# Nanobody substitutions against a Chloriridovirus SPX domain-containing protein

The target, an SPX domain-containing protein from Chloriridovirus: MNNSSYKKDSLFFTYSLNPNFIEENELESKLDMLYHKYEQLQLLYYSMYIESFSNLDLSDRSITYIHLYNNFKCVCRLLNQIKNLVNTNQKTPMLGVNEIKLLIGYSDIKNFLDKNDLYPIIESNYS

The starting nanobody, numbered sequentially rather than by an antibody scheme: EVQLVESGGGVVQPGGSLRLSCVASRIIPRLELVAWYRQTPGNQRDWLATIALEDIKMYADSVKGRFTVSRDNAKNTVYLQMNSLRPEDTALYYCRDLKNGYWGQGTLVTVSS

The two are predicted to dock like this:
């Protein structure tokens, strides 16, 4: 019935807090500052995408702009999940490896996570 | 009520420089994402430059190298520095708050001998 040679375990990650390691208010404030920065980048590249349809200098860059917009939209969503973790001490939804790579691909986000001992924990989710 | 005010326009000779200012009213407590445009009679507004954070700026190819955007957050003001001005830069110049959608009323720049 079941052919396990074609099944593949998915590797997923979560962030969670050690109860002894929560820095209130200052942690949330720094996270809000990061969110604001990436929200501004999201808005910038959306505005450039819209402008590319009426500006000949930009017309061949539309795909790049929407791609960057989507990346920063995703970063904002992930930072919001980290914010919810900080506020509620509930682990994040499951994240794939590409989401982790995207999040830590920005040095200021990576430095923030490292400084506050926020590391992804492997959640084996084959089901 | 007026939300954005451009200033600094005037008459200048070719090769000259001008600095335009875009000052926000109290309704916009902090300018975040601002673009500059210009318009000549009978044409649509042309995008020139956008500034988000001090280090995040983009320019139209037609003004790159001659125009520079900057901001002074303490004054809630965005600037457009225009150098090496040419007669074809003659236009009405506008700033726009892209986050809230507000336009200024424009400031006239005339490049003529």
């Amino acid at each position: 019935m079941n052919n396990s040679s074609y099944k593949k375990d998915s590797l997923f990650f979560t962030y969670s807090l050690n109860p002894n390691f929560i820095e209130e208010n200052e942690l949330e404030s720094k996270l809000d500052m990061l969110y604001h920065k990436y929200e501004q980048l999201q808005l910038l590249y959306y505005s450039m995408y819209i402008e590319s349809f009426s500006n000949l200098d930009l017309s061949d860059r539309s795909i790049t702009y929407i791609h960057l917009y989507n990346n920063f939209k995703c970063v904002c969503r992930l930072l919001n999940q980290i914010k919810n973790l900080v506020n509620t001490n509930q682990k994040t939804p499951m994240l794939g490896v590409n989401e982790i790579k995207l999040l830590i691909g920005y040095s200021d986000i990576k430095n923030f996570l490292d400084k506050n001992d926020l590391y992804p924990i492997i959640e084996s989710n084959y089901s | 009520e007026v939300q954005l005010v451009e200033s600094g326009g005037g008459v200048v000779q070719p090769g000259g420089s001008l600095r335009l200012s875009c000052v926000a009213s109290r309704i916009i407590p902090r300018l975040e994402l601002v673009a500059w445009y210009r318009q000549t009679p009978g044409n649509q507004r042309d995008w020139l430059a956008t500034i988000a954070l001090e280090d995040i700026k983009m320019y139209a190819d037609s003004v790159k190298g001659r125009f520079t955007v900057s901001r002074d957050n303490a004054k809630n003001t965005v600037y457009l520095q225009m150098n090496s001005l040419r007669p074809e830069d003659t236009a009405l110049y506008y700033c726009r708050d892209l986050k809230n959608g507000y336009w200024g009323q424009g400031t006239l720049v005339t490049v003529s001998s």

All structures here were modeled, and every effect on binding is a prediction drawn from them, not a measurement.

## CDR1 and CDR2 along the target's helix

Following T50H, the complex showed greatly impaired predicted binding relative to the starting design, the first reference. The binder's T50, in CDR2, had rested against the target's L44, whereas the variant could not be placed reliably. A bulky, polar imidazole probably fitted poorly where a small side chain had met a leucine.

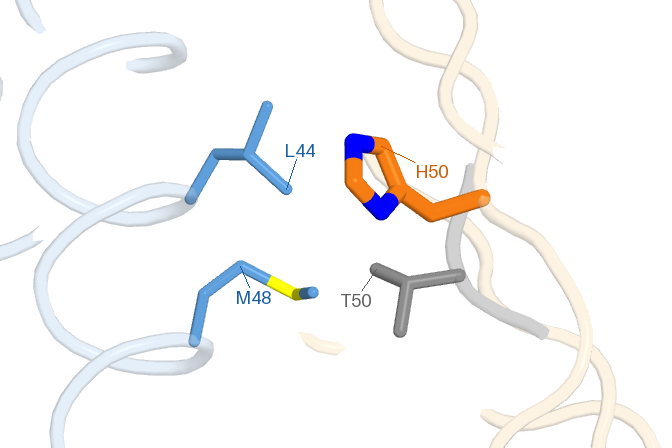
T50H near target L44 and M48, with the old side chain in gray, the new one in orange and target residues in blue. Here and below, any dashes link polar atoms that lie close in one sampled model; the text counts only contacts that most of the models share.

When E32S/M58Q was modeled, the complex was strongly destabilized. E32 in CDR1 had only grazed the target's H36 and Q40, while M58 in CDR2 had lain against target M48 and Y65. No dependable binding arrangement emerged. Putting an amide on that hydrophobic surface may have been costly, but the two substitutions could not be judged separately.

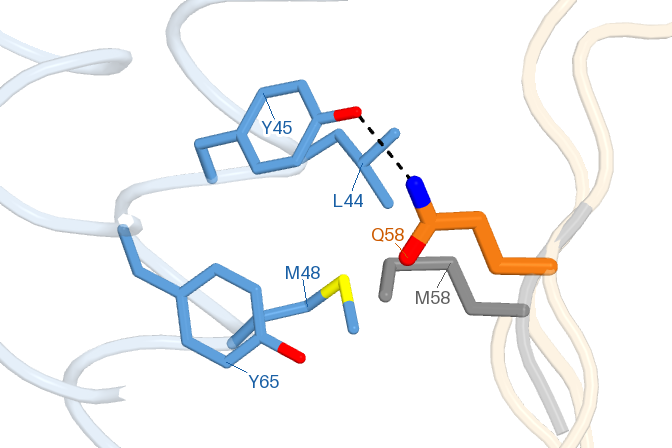
M58Q beside target L44, Y45, M48 and Y65.

L33N was predicted to be unfavorable. The binder's L33, in CDR1, had nestled against target L43 and L44, and with asparagine the binder's position became uncertain. Asparagine is shorter than leucine and needs hydrogen-bond partners, which leucine side chains cannot supply.

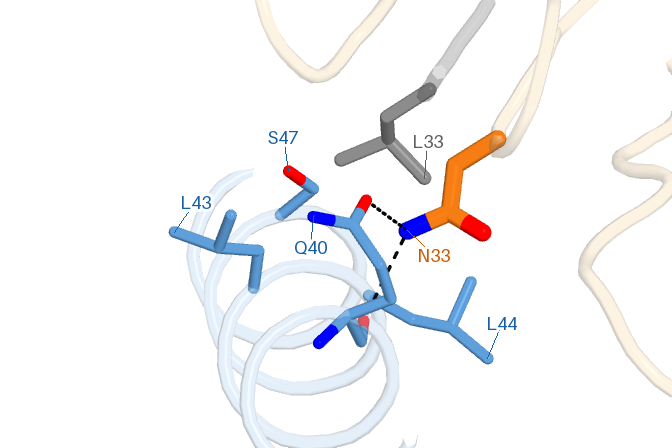
L33N with target Q40, L43, L44 and S47.

Following L53N/I56N, predicted binding improved, and this variant became the reference. In CDR2, N53 formed a hydrogen bond to target Q40, which leucine had simply leaned against, and the backbone of binder A52 bonded to Q40 as well. N56 kept the isoleucine's contact with target L41 but not with L44. Satisfying the polar Q40 plausibly helped, although this variant alone could not apportion the credit.

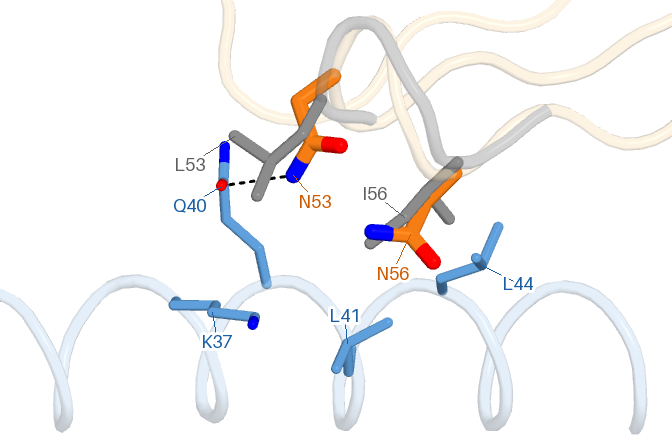
L53N/I56N among target K37, Q40, L41 and L44.

When A52G/N56F was modeled, the complex was severely destabilized and had no well-defined arrangement. In the reference, the backbone of A52 had bonded to target Q40, and N56 had touched target L41. Glycine may have loosened CDR2, or the phenyl ring may have crowded the helix; either or both could have been responsible.

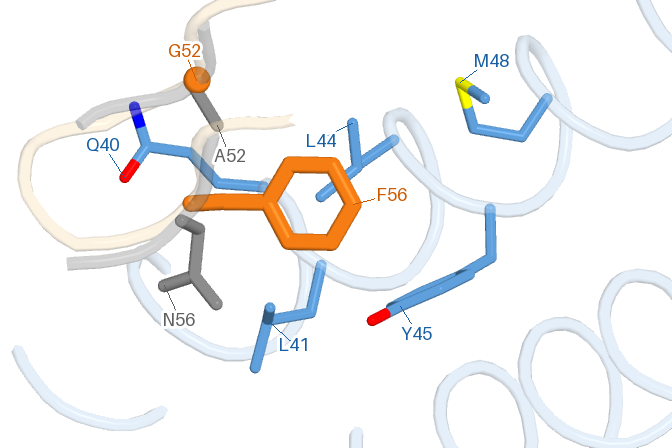
A52G/N56F laid onto the earlier design's pose, with target Q40, L41, L44, Y45 and M48.

M58I was favorable in the model and was carried forward. In the reference, the methionine had reached target L44, Y45 and M48. Isoleucine kept L44 and M48, while binder T50 gained contact with target M48, and binder E32 with target H36. A shorter, less flexible hydrophobic side chain may have let its neighbors settle closer.

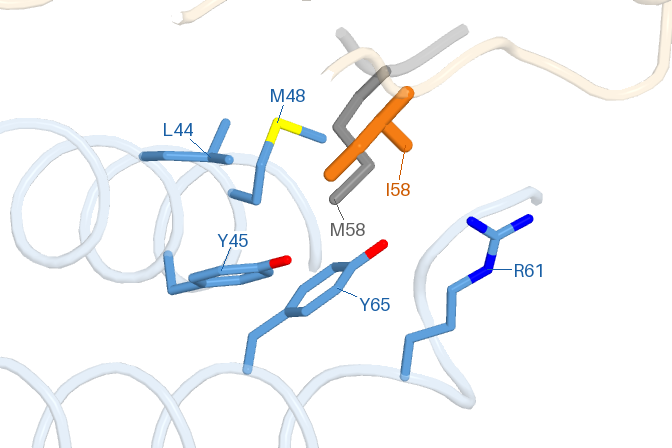
M58I with target L44, Y45, M48, R61 and Y65.

## The polar edge at target H36 and Q40

Following N53L, predicted binding was greatly impaired. The restored leucine lay against target H36 and Q40 but could not keep asparagine's hydrogen bond to Q40. Binder E32 also lost its hydrogen bonds to both residues and its packing with H36. It now merely rested against Q40, and neither that nor a new backbone bond from binder Y59 to target R61 compensated. This single reversal supported a role for N53 in the earlier gain, probably through the polar network around Q40.

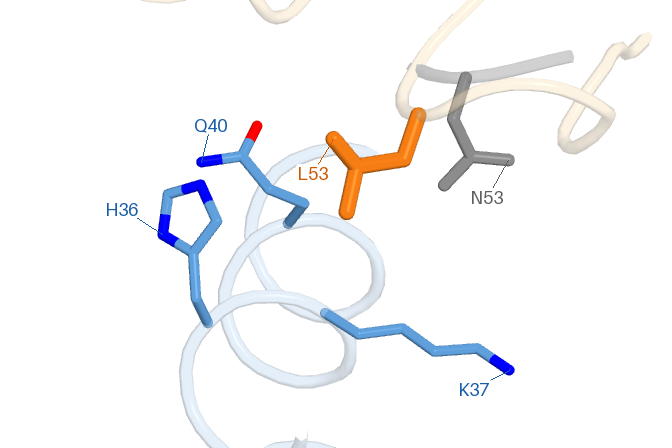
N53L near target H36, K37 and Q40.

When E32S/N53L was modeled, the complex was again strongly destabilized. Serine gave up the glutamate's bond to target H36 and its backbone bond to Q40, which it now only brushed. L53 touched Q40 without bonding, the A52 backbone bond disappeared, and binder K99 left target L43. Since N53L alone had been very damaging, the cost of serine remained unclear.

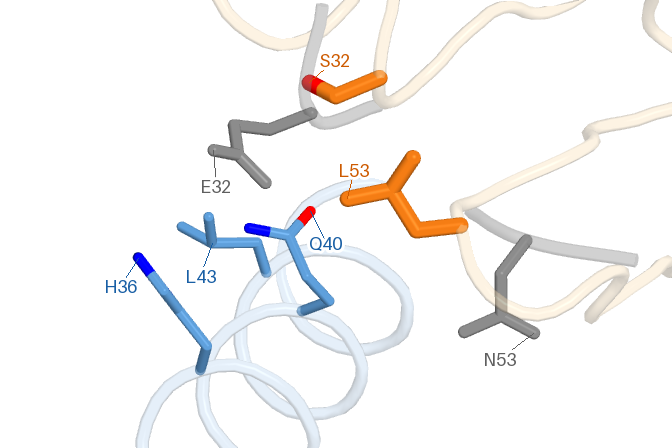
E32S/N53L with target H36, Q40 and L43.

E32D/N53G was predicted to be unfavorable. Aspartate kept the charge but, being shorter, made no lasting contact with the target, and glycine had no side chain to bond with target Q40. The A52 backbone bond and the contact between binder T50 and target M48 were also lost. Both positions had withdrawn from the polar edge, so neither could take the blame alone.

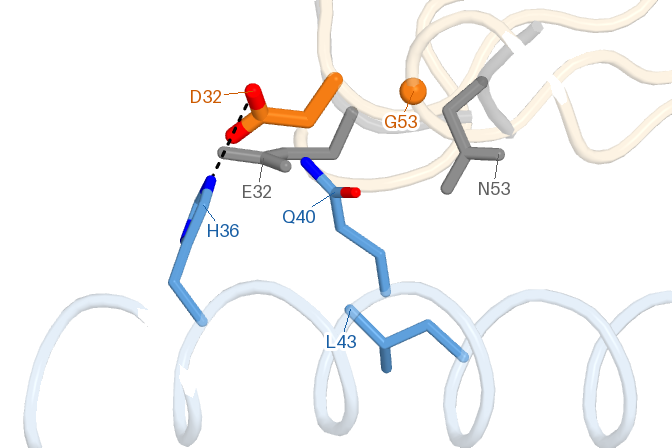
E32D/N53G beside target H36, Q40 and L43.

## CDR3 and CDR2 from target Q40 to E51

Following L98R, predicted binding was essentially unchanged, and the reference was kept. In CDR3, leucine had rested on target S47. Arginine preserved that contact and added hydrogen bonds to the serine's side chain and backbone, but packing between binder E32 and target H36, and between binder T50 and target M48, was lost. The gains and losses may have canceled.

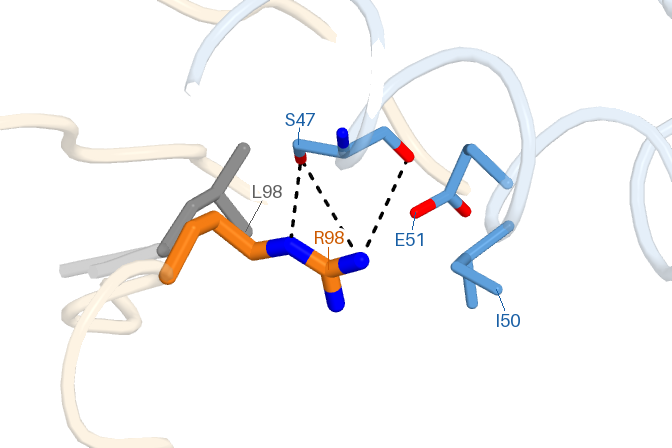
L98R with target S47, I50 and E51.

When L98D was modeled, the complex was greatly destabilized, with no trustworthy placement of the binder. Leucine and arginine both had enough aliphatic length to cover target S47. Aspartate lacked that reach and brought a negative charge near the target's E51, which could have added repulsion.

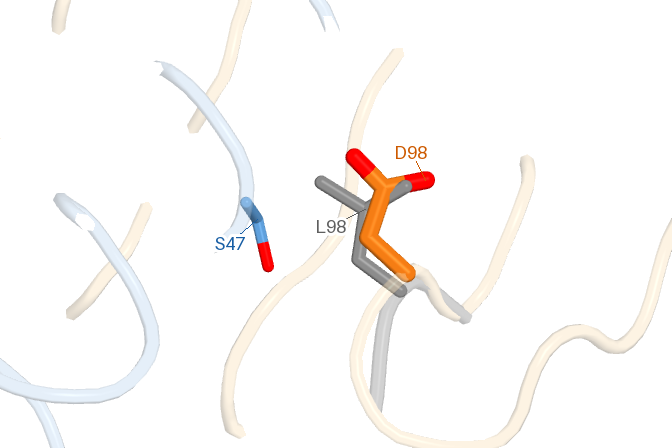
L98D laid onto the earlier design's pose, next to target S47.

A52L was favorable in the model and gave the next reference. Alanine had touched target L44 and bonded to Q40 through its backbone. Leucine lost that bond but spread across Q40, L41 and L44, and the backbone of binder Y59 bonded to target R61. Binder E32 meanwhile let go of target H36 and Q40. Fuller hydrophobic packing apparently outweighed these polar losses, which also showed that the E32 bonds were not indispensable.

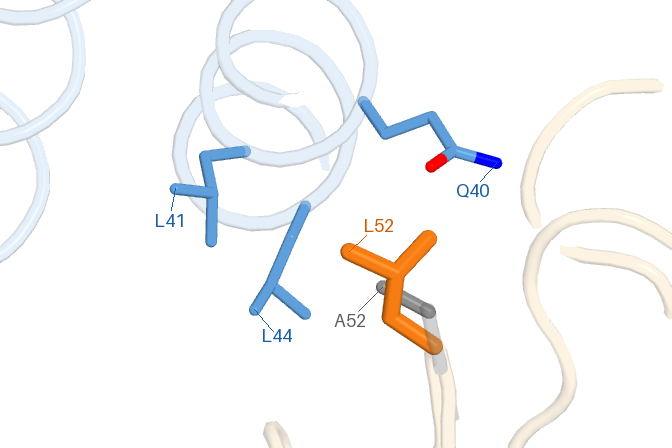
A52L against target Q40, L41 and L44.

Following L98F, predicted binding was impaired. The ring extended the leucine's contact with target S47 to L43 and Y46. Binder W47 gained contact with target E51, and binder I58 with target M48, but the Y59 backbone bond to target R61 was lost. The rigid ring may have shifted the binder, so a broader contact did not mean a better fit.

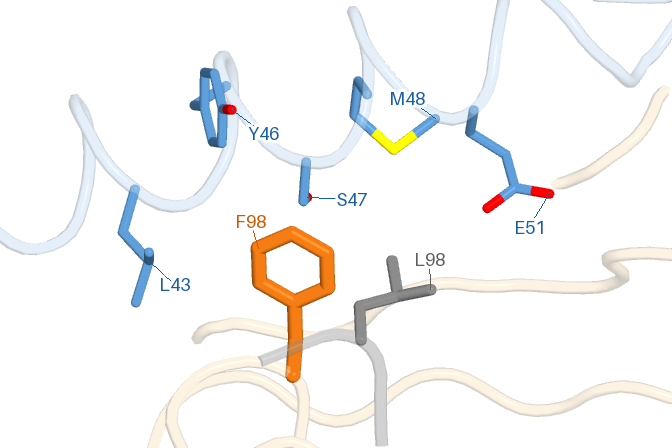
L98F among target L43, Y46, S47, M48 and E51.

When R96T was modeled, the complex was destabilized. R96 in CDR3 had formed a salt bridge with target E51, whereas the short, neutral threonine made no persistent contact. Binder L98 left target S47, and the binder's acidic D61 came close to the target's equally acidic D57. The salt bridge probably helped to hold the binder's orientation.

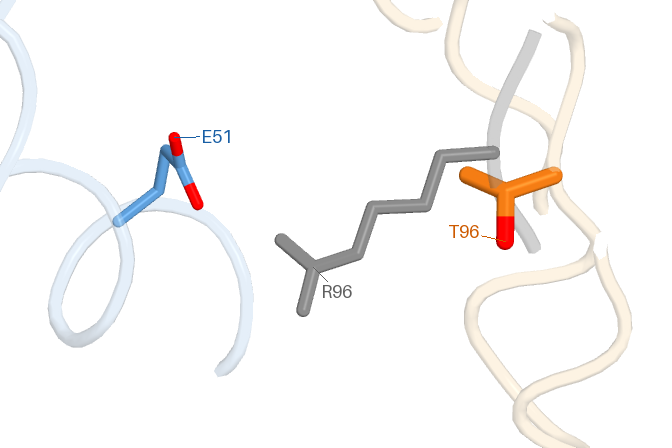
R96T opposite target E51.

## The three CDRs across the helical face

L33M was predicted to be highly unfavorable. Methionine still touched target L43 and L44, yet in CDR3, L98 lost target S47 and K99 lost target L43. Its longer, unbranched chain may have disturbed the neighboring loop. Taken with L33N, this suggested that the position needed leucine's shape as well as its hydrophobicity.

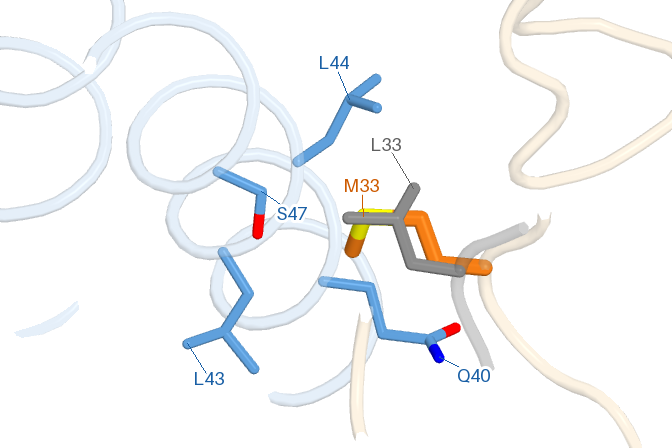
L33M with target Q40, L43, L44 and S47.

Following R96F, predicted binding was severely impaired, and the binder could not be positioned with any certainty. Like threonine, phenylalanine could not form the salt bridge to target E51. It would also have set a bulky nonpolar ring beside that carboxylate, which may explain the larger penalty.

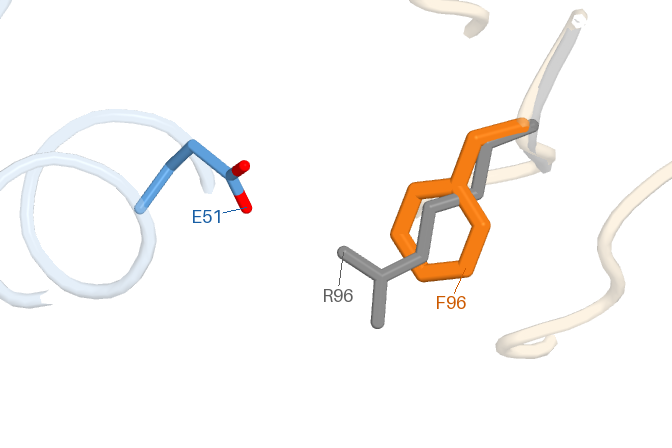
R96F laid onto the earlier design's pose, facing target E51.

When E32H was modeled, the complex was destabilized. In this reference, the glutamate had only skimmed target L43. Histidine leaned on target Q40 and hydrogen-bonded to it, but binder L98 lost its contact with target S47. The new bond in CDR1 may have come at the expense of seating CDR3.

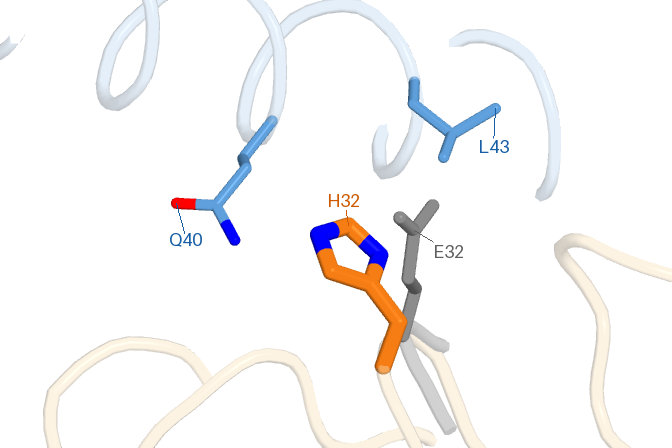
E32H near target Q40 and L43.

N56V was unfavorable in the model. Valine touched target L41 just as asparagine had, so the contacts did not explain the decline. A hydrophobic neighbor on the target was evidently no guarantee that a hydrophobic side chain would do better.

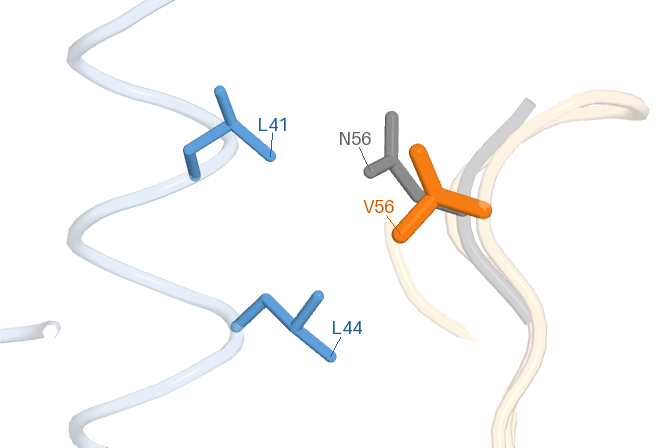
N56V beside target L41 and L44.

Following I58F, predicted binding was greatly impaired. Isoleucine had sat against target L44, and no reliable arrangement was found with phenylalanine. This site had accepted methionine and preferred isoleucine, so a wide aromatic ring was probably too large for it.

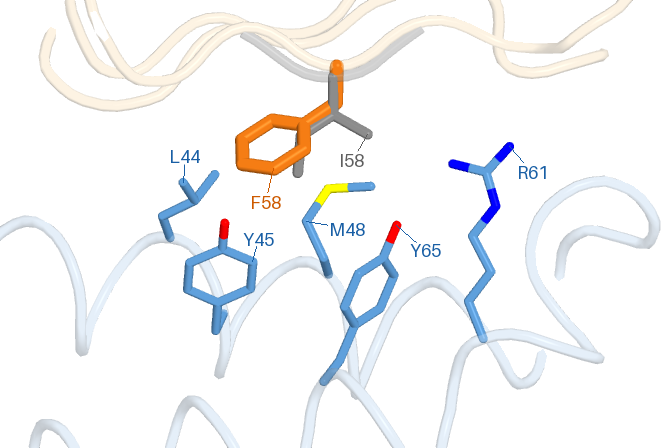
I58F laid onto the earlier design's pose, with target L44, Y45, M48, R61 and Y65.

## The whole interface

The best design carried A52L/L53N/I56N/M58I, all in CDR2. It was predicted to bind far better than the starting nanobody, although its modeled interface was only moderately certain.

Its sequence: EVQLVESGGGVVQPGGSLRLSCVASRIIPRLELVAWYRQTPGNQRDWLATILNEDNKIYADSVKGRFTVSRDNAKNTVYLQMNSLRPEDTALYYCRDLKNGYWGQGTLVTVSS

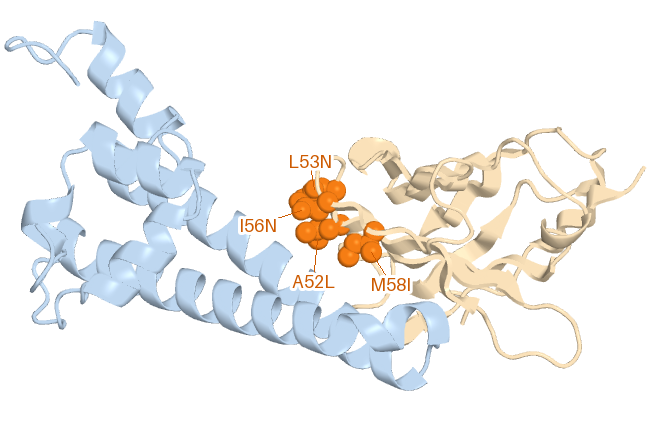
The final complex, with the target in pale blue, the binder in pale orange and side chains that differ from the start as orange spheres.

The predictions favored closely fitted, modestly sized side chains over the target's hydrophobic strip of L41, L43, L44 and M48. On the binder, this meant leucine at 33 and 52, isoleucine at 58 and a small threonine at 50. Framework W47, never varied, extended the packing to target M48, N55 and L58.

Around that strip, the predictions favored complementary polar groups. Target E51 took a salt bridge from binder R96 and a hydrogen bond from the unvaried Y37, while target R61 paired with binder D61 and the Y59 backbone. Asparagine was preferred to valine at binder position 56 and to leucine at 53, although the N53 bond to target Q40 was not evident in the final model. Over target S47, either leucine or arginine served at position 98.

The predictions argued against rings at binder positions 32, 50, 58 and 98, aspartate at 98, asparagine or methionine at 33, and removing the positive charge at 96. They favored added contacts only where the rest of the binder stayed well seated, particularly CDR3 against target L43, S47 and E51.